Target, UPF0250 protein Lsha_0878 from Legionellaceae: MTQTTLIEFPCDFPVKIIGTNSDAFFNDIKAIIDKHFPDFNYENLSQKPSEKNNYLAITATVPVNSKEMLDSFYRDLTKNPDVKMVL

Starting minibinder, 93 residues: SARELEERQKVFISVYAYLVEKHQEKGPGGKISPKELDKLINEGIEKAKKIFPNFSARIFEITAYQLRANAPKILDIFKEGKDEEMLKILKEN

Predicted starting complex, target first:
Amino acid sequence: MTQTTLIEFPCDFPVKIIGTNSDAFFNDIKAIIDKHFPDFNYENLSQKPSEKNNYLAITATVPVNSKEMLDSFYRDLTKNPDVKMVL
Amino acid sequence: SARELEERQKVFISVYAYLVEKHQEKGPGGKISPKELDKLINEGIEKAKKIFPNFSARIFEITAYQLRANAPKILDIFKEGKDEEMLKILKEN
Repeated sequence: MTQTTLIEFPCDFPVKIIGTNSDAFFNDIKAIIDKHFPDFNYENLSQKPSEKNNYLAITATVPVNSKEMLDSFYRDLTKNPDVKMVL
Repeated sequence: SARELEERQKVFISVYAYLVEKHQEKGPGGKISPKELDKLINEGIEKAKKIFPNFSARIFEITAYQLRANAPKILDIFKEGKDEEMLKILKEN
């Protein structure tokens, strides 16, 4: 961790993941969540297709215990080829 | 919280729009290097602080982190000329 962060851990961290609206994308995101948060409660996940149905926005609130955990999660998300943006 | 996500999204979209503006100023075939993008993210965050003066410092810190994490994706979008398409998708969701 490079410096002081204003994020207090542990925290419930909401992320929005935008990607291709496909089963492959959804399954990839589920696998990434399961890897980093094996006890994830899927009641904390929602999804919304774009107006033209070409993109899917997945919102997940994840229990992050450290900056290192958040970094690892974001790295896996942003390297996935079906992910277009992670907010 | 839902409020935190909403505020982060507003800042993220504001900065991304600034990046699009700067990319388009380069004209056809213009490119932004990773180093340039990092500088532009800083500039966009400072502009966003003026647009959203009541947002907490942590919102801007988190959003800067998120923009940098997305930097390779942003550069790919710019190479493909999909700047405005992605901006529309961000505002839509």

The site spans the target's N-terminal loop, a helix bearing Tyr74 and Thr78, and several strands, including the C-terminal one from Lys84 to Leu87. The binder meets it with helices 1, 3 and 4. All structures and outcomes here are computed, and none has been measured. Each step makes substitutions in the parent, the best design so far. Substituted residues are always the binder's, and the partners named for them are the target's.

Q: Step 1 makes Y16M, R58Q and Q66R. Tyr16 touches Met85 and Arg58 touches Leu6, while Gln66, in helix 3, lies against Tyr74 and Leu87, hydrogen bonding to Tyr74 and the Leu87 backbone. What happens?

A: Computed binding goes down sharply. Met16 and Gln58 keep their partners, but Arg66 retains only contact with Tyr74, and the binder shifts. A long, charged side chain may fit poorly at 66, though its effect is not isolated.

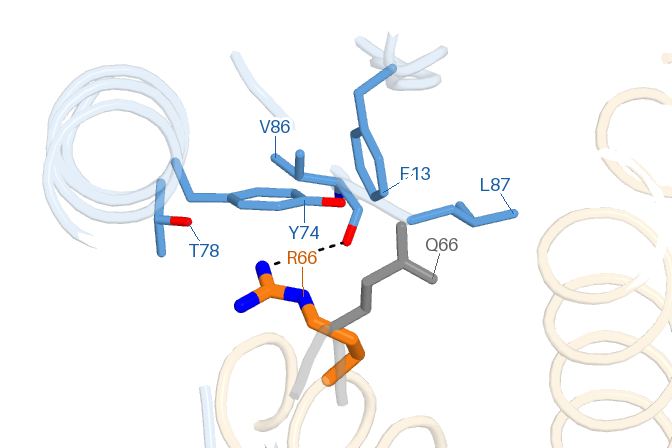
Q66R near the target's Tyr74 and Leu87, with the old side chain gray, the new one orange and target residues blue. Throughout, dashed lines are the polar contacts of just the one model drawn; only those that persist from model to model count as bonds in the text.

Q: Step 2 combines S1L, I62V and Q66F. Ser1 grazes Pro14, Ile62 rests on Ile7 and Phe13, and Gln66 bridges Tyr74 and Leu87. How does it fare?

A: It ranks worse. Leu1 meets Pro14, Val62 keeps both partners, and Phe66 touches Phe13, Tyr74 and Leu87. The added packing may not repay the loss of glutamine's hydrogen bonds, though all three substitutions could contribute.

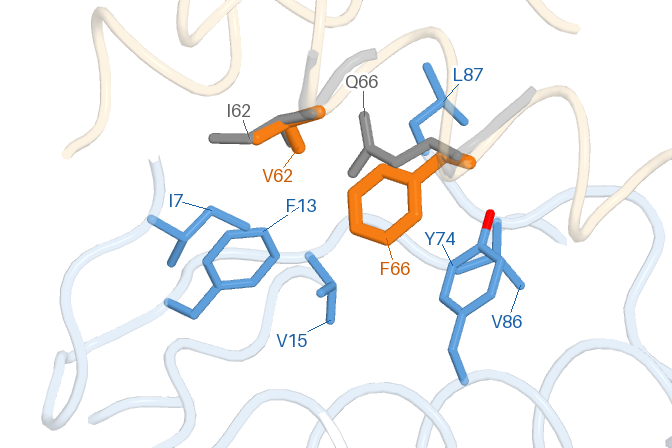
Q66F and I62V beside the target's Ile7, Phe13, Tyr74 and Leu87.

Q: Step 3 tries Q66W alone, replacing the same link between Tyr74 and Leu87. What does tryptophan do?

A: It is predicted to impair binding. Trp66 reaches Phe13, Leu70, Tyr74 and Leu87, but the binder's Tyr65 loses the target's Lys67, Leu70 and Tyr74. The large ring seems to make its contacts at its neighbor's expense.

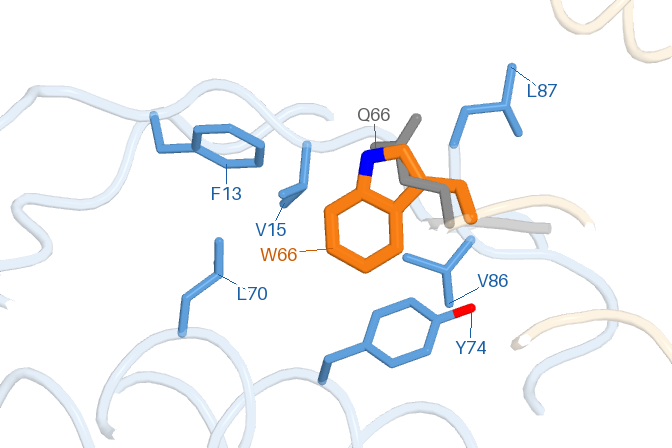
Q66W among the target's Phe13, Leu70, Tyr74 and Leu87.

Q: Step 4 is Q66Y, exchanging that hydrogen-bonding amide for a ring with a hydroxyl. What is the effect?

A: The substitution is expected to hurt. Tyr66 touches Gln3, Phe13 and Tyr74, but leaves Leu87 and forms no hydrogen bond to the target. The binder's Ile62 and Tyr65 also lose contacts, again suggesting crowding.

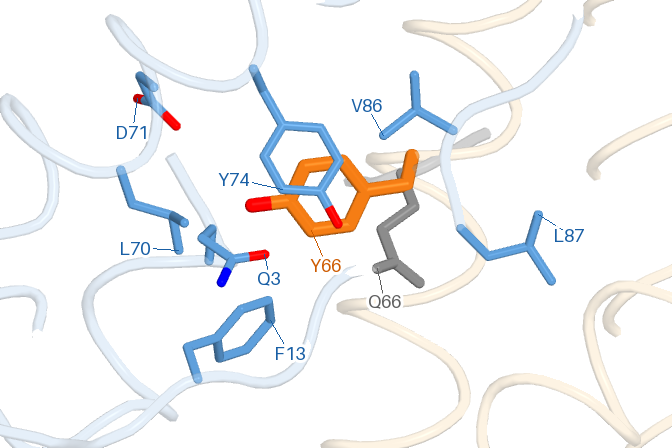
Q66Y with the target's Gln3, Phe13, Tyr74 and Leu87.

Q: Step 5 brings F12V, A69S and N93D. Phe12, in helix 1, covers Met85 and Leu87, and Ala69 skims Tyr74 and Thr78. The terminal Asn93 touches Ala57 and hydrogen bonds through its backbone to Lys16. What follows?

A: The set is predicted to destabilize the complex. Val12 reaches only Leu87, Ser69 touches Tyr74, and the backbone of Asp93 bonds to Lys48 instead. The binder's Gln9 also loses its bond to the target's Lys16. Thinner coverage of Met85 and the release of Lys16 are both plausible causes.

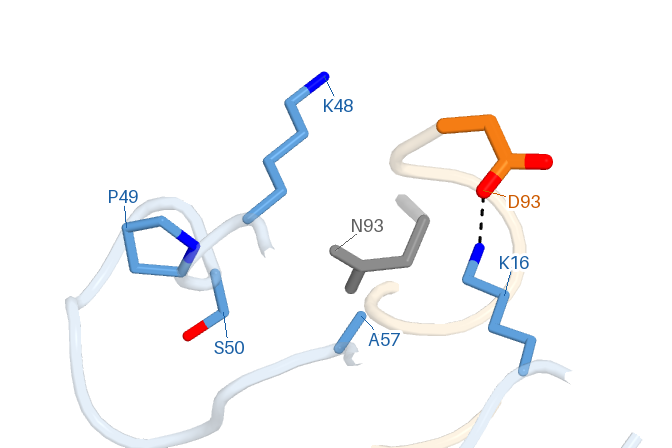
N93D near the target's Lys16, Lys48 and Ala57.

Q: Step 6 makes E61M in helix 3. Glu61 lies along Thr5 and Leu6, hydrogen bonding to Thr5 and the Leu6 backbone. How does methionine compare?

A: It is predicted to improve binding, and this design becomes the parent. Met61 gives up the hydrogen bonds and settles against Gln3 and Leu6. A flexible nonpolar chain may suit this loop by sparing the cost of partly burying a charge.

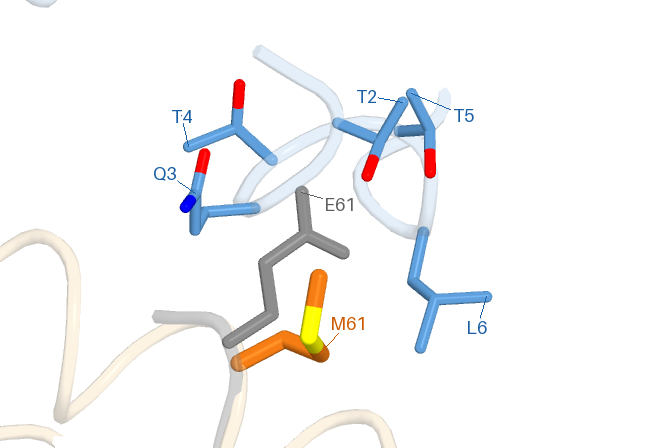
E61M beside the target's Gln3, Thr5 and Leu6.

Q: Step 7 is K82D, reversing the charge of a helix 4 residue with no lasting target contact. Does it matter?

A: Computed binding goes down. Asp82 has no lasting partner either, so direct contacts do not explain the result. Elsewhere, the binder's Glu92 comes close to the target's Glu51, a possible source of repulsion.

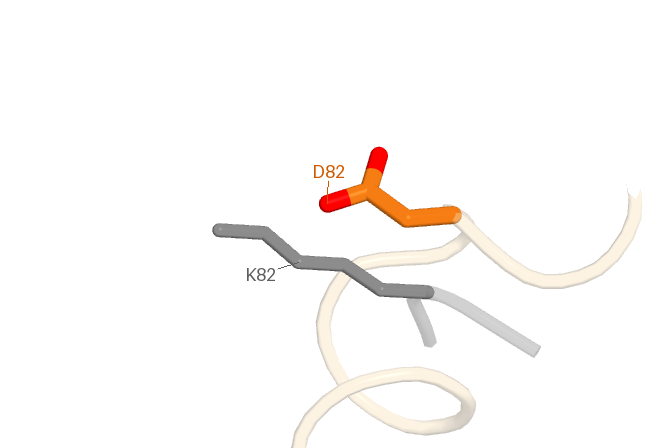
K82D, with no target residue close enough to be drawn.

Q: Step 8 makes Q9A, E85S and I89L. Gln9 touches Leu87 and hydrogen bonds to Lys16; in helix 4, Glu85 hydrogen bonds to Tyr55 and Ile89 leans on it. What comes of this?

A: The design ranks about level, and the parent stays. Ala9 only brushes Leu87, Ser85 loses contact, and Leu89 touches both Ile18 and Tyr55. Either those hydrogen bonds matter little or the leucine's packing offsets their loss.

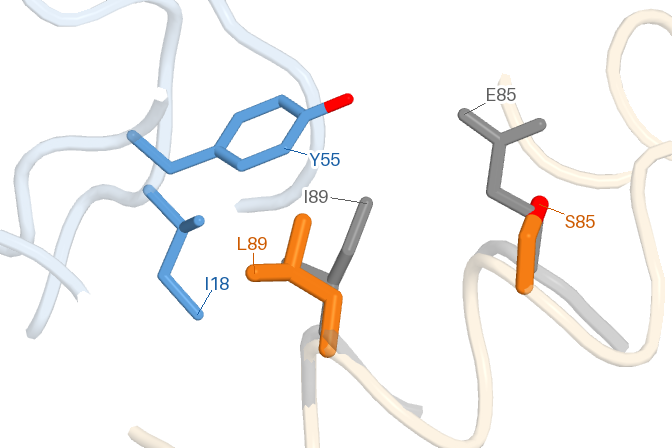
I89L and E85S near the target's Ile18 and Tyr55.

Q: Step 9 tries N70L in helix 3. Asn70 sits against Met85 and Val86 and hydrogen bonds to the Val86 backbone. What does a similarly sized nonpolar residue do?

A: It is predicted to impair binding severely. Leu70 touches Thr78 and Met85 but loses Val86, and the binder's Arg8, Gln9 and Arg58 lose interactions too. An amide can satisfy the backbone groups of a strand and leucine cannot, so this bond probably helps position the whole binder.

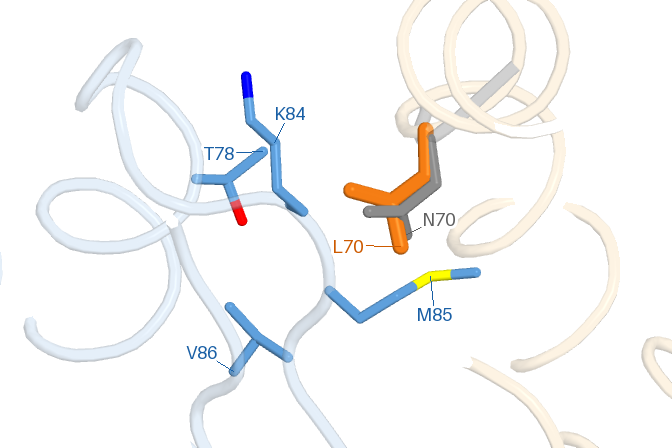
N70L near the target's Thr78, Met85 and Val86, with the old binder laid onto the new pose.

Q: Step 10 combines A2L, Q66A and A69M. Ala2 has no regular partner, Gln66 still bonds to Tyr74 and Leu87, and Ala69 touches Tyr74. What is the result?

A: Together they are predicted to stabilize the complex, and all three enter the parent. Leu2 grazes Pro14, Thr59 and Thr61, Ala66 touches only Leu87, and Met69 extends over Tyr74 and Arg75. The binder's Arg8 gains a bond to the target's Leu87 backbone. Alanine may relieve a tight spot while methionine takes over the tyrosine, but the credit cannot be divided.

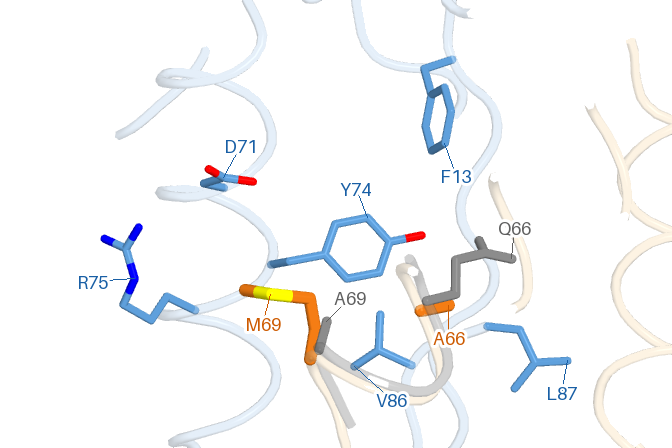
Q66A and A69M by the target's Tyr74, Arg75 and Leu87.

Q: Step 11 introduces R8K, F12E and I77R. Arg8 rests on Phe13 and bonds to the backbones of Pro14 and Leu87, Phe12 covers Met85 and Leu87, and Ile77 skims Lys84 and Met85. How does it rank?

A: It ranks far worse, and the binder moves. Lys8 keeps the backbone bonds but trades Phe13 packing for Pro14, Glu12 touches only Leu87, and Arg77 lands beside Lys84. A carboxylate on a nonpolar patch and repulsion between positive charges are both likely costs.

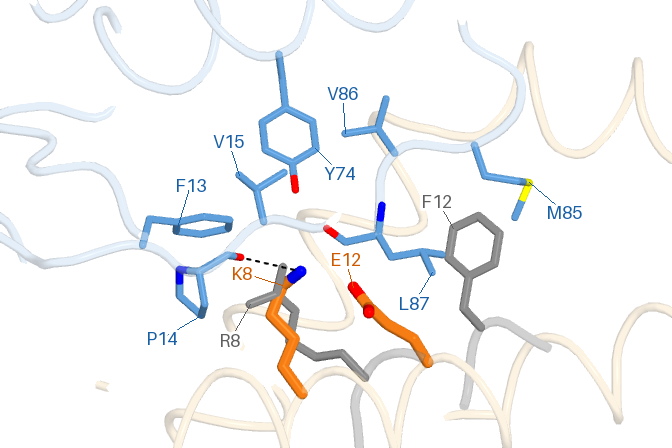
R8K and F12E near the target's Phe13, Pro14, Met85 and Leu87.

Q: Step 12 makes L2Q, R68T and I89M. Leu2 lightly touches Pro14, Thr59 and Thr61, Arg68 grazes Gln3, and Ile89 leans on Tyr55. What changes?

A: Computed binding holds about steady, so the parent is kept. Gln2 and Thr68 have no lasting contacts, while Met89 reaches Ile18 as well as Tyr55. This hints that Leu2 contributes little and that position 89 accepts various nonpolar shapes.

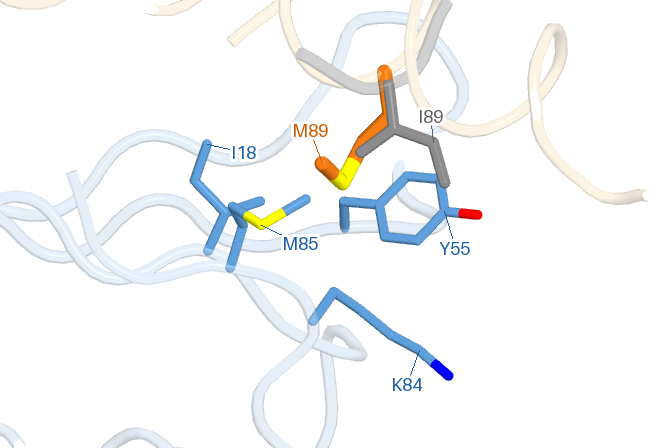
I89M beside the target's Ile18 and Tyr55.

Q: Step 13 is M86D, in helix 4, where Met86 lies against Lys84 and Met85. What does aspartate do?

A: It is expected neither to help nor to hurt appreciably, and is not adopted. The shorter Asp86 hardly reaches either partner. The lost packing may be peripheral, or offset as the binder's Tyr16 meets the target's Met85.

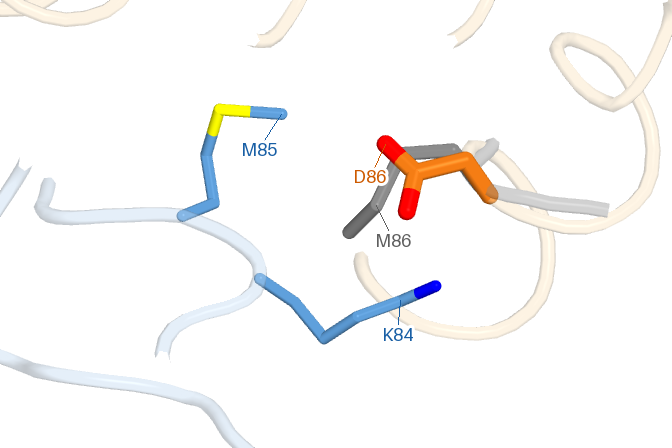
M86D near the target's Lys84 and Met85.

Q: Step 14 tries R58E, A66V and I74L. Arg58 touches Leu6 and bonds to its backbone, Ala66 touches Leu87, and Ile74 touches Met85. How do they fare?

A: Predicted binding is essentially unchanged, and the parent stands. Glu58 leaves the target, Val66 touches Tyr74 and Leu87, and Leu74 keeps Met85. Position 66 seems to have room for valine, and the bond from Arg58 looks dispensable here.

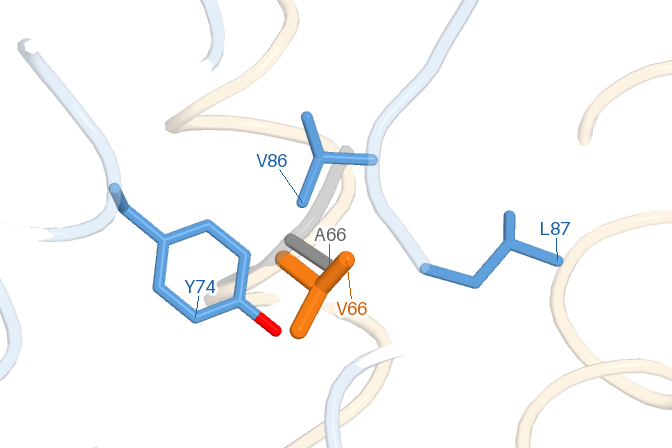
A66V with the target's Tyr74, Val86 and Leu87.

Q: Step 15 makes K73L in helix 3. Lys73 touches Thr78 and Val83 and bonds to the backbones of Thr78, Asn80 and Val83. What is the outcome?

A: The design ranks about the same and is not carried forward. Leu73 keeps only contact with Thr78. Lysine's bonds may gain little over bonds to water, or contacts gained elsewhere may compensate.

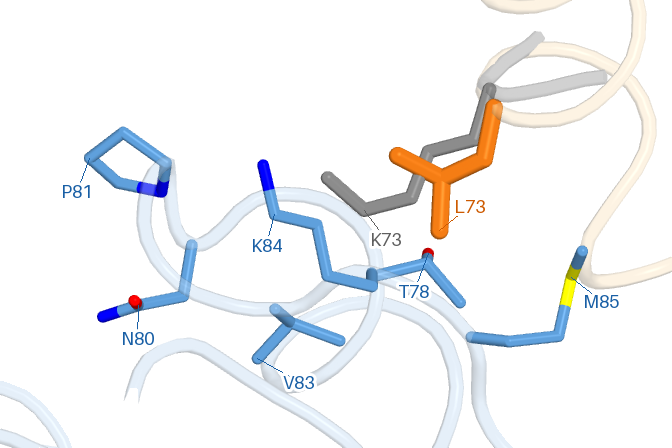
K73L near the target's Thr78, Asn80 and Val83.

Q: Step 16 combines K31E, M61E and A66S. Lys31 has no lasting partner, Met61 lies along Gln3, Thr4, Leu6 and Ile7, and Ala66 touches Leu87. What happens?

A: Computed binding scarcely moves, leaving the parent in place. Glu31 makes no lasting contact, Ser66 keeps Leu87, and Glu61 touches Thr4 and Leu6 while bonding to the Thr5 and Leu6 backbones. Methionine's earlier advantage may therefore depend on its surroundings, or be masked by the other substitutions.

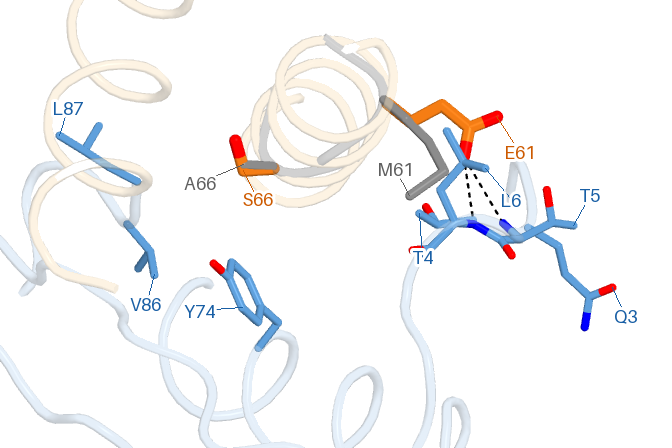
M61E and A66S near the target's Thr4, Thr5, Leu6 and Leu87.

Q: Step 17 makes R58K, L90A and N93S. Arg58 holds Leu6 and its backbone, Leu90 touches Met85, and Asn93 touches Ile18 while its backbone bonds to Lys16. Where does this land?

A: It ranks roughly even with the parent, which is retained. Lys58 touches Leu6 without the bond, Ala90 only brushes Ile18, and Ser93 preserves both interactions. A backbone bond needs no particular side chain, which may explain why serine serves.

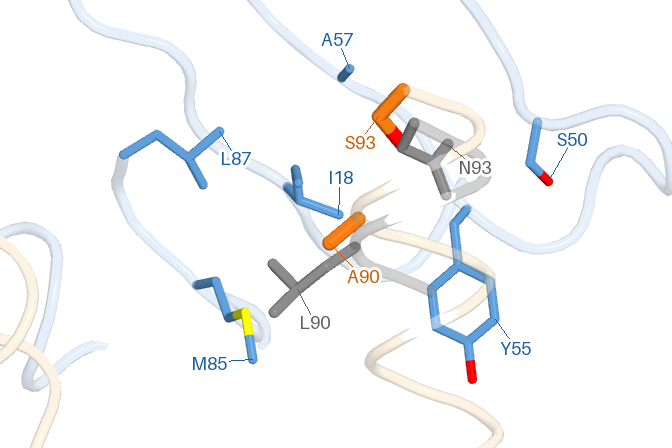
N93S and L90A near the target's Ile18 and Met85.

The best design overall comes from step 10. It carries A2L, E61M, Q66A and A69M, ranks far better than the start, and has a confidently predicted interface.

Final sequence: SLRELEERQKVFISVYAYLVEKHQEKGPGGKISPKELDKLINEGIEKAKKIFPNFSARIFMITAYALRMNAPKILDIFKEGKDEEMLKILKEN

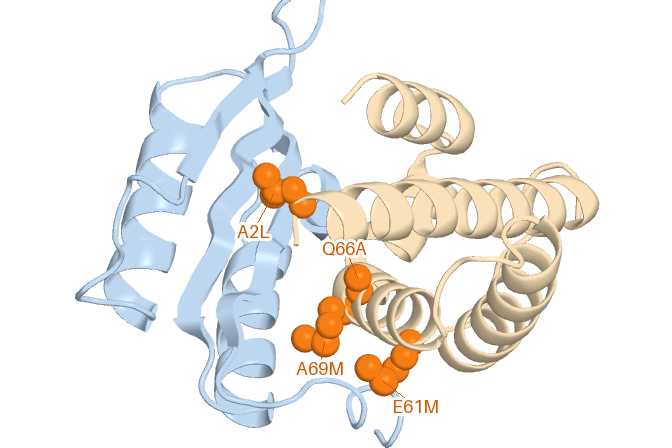
The final complex, with the target pale blue, the binder pale orange and side chains that differ from the start as orange spheres.

The predictions favor a binder that both covers the target's C-terminal strand and hydrogen bonds to its backbone. The clearest case is the binder's Asn70, whose amide meets Val86. Its Phe12 supplies a large nonpolar surface for Met85 and Leu87, and Arg8 bonds to the Pro14 and Leu87 backbones, although these two are only varied alongside other positions.

Along binder helix 3, the favored arrangement is a small residue at 66, with Tyr65 and Met69 against the target's Tyr74, and Ile62 against Ile7 and Phe13. Methionine at 61 suits the target's N-terminal loop, though glutamate can match it in some settings. Binder positions 2, 58, 73, 86, 89 and 90 appear more forgiving.

The predictions argue against aromatic rings at binder position 66, leucine at 70 and aspartate at 82. Less certainly, they disfavor arginine at 66, a small or acidic residue at 12, and a positive charge at 77 facing the target's Lys84.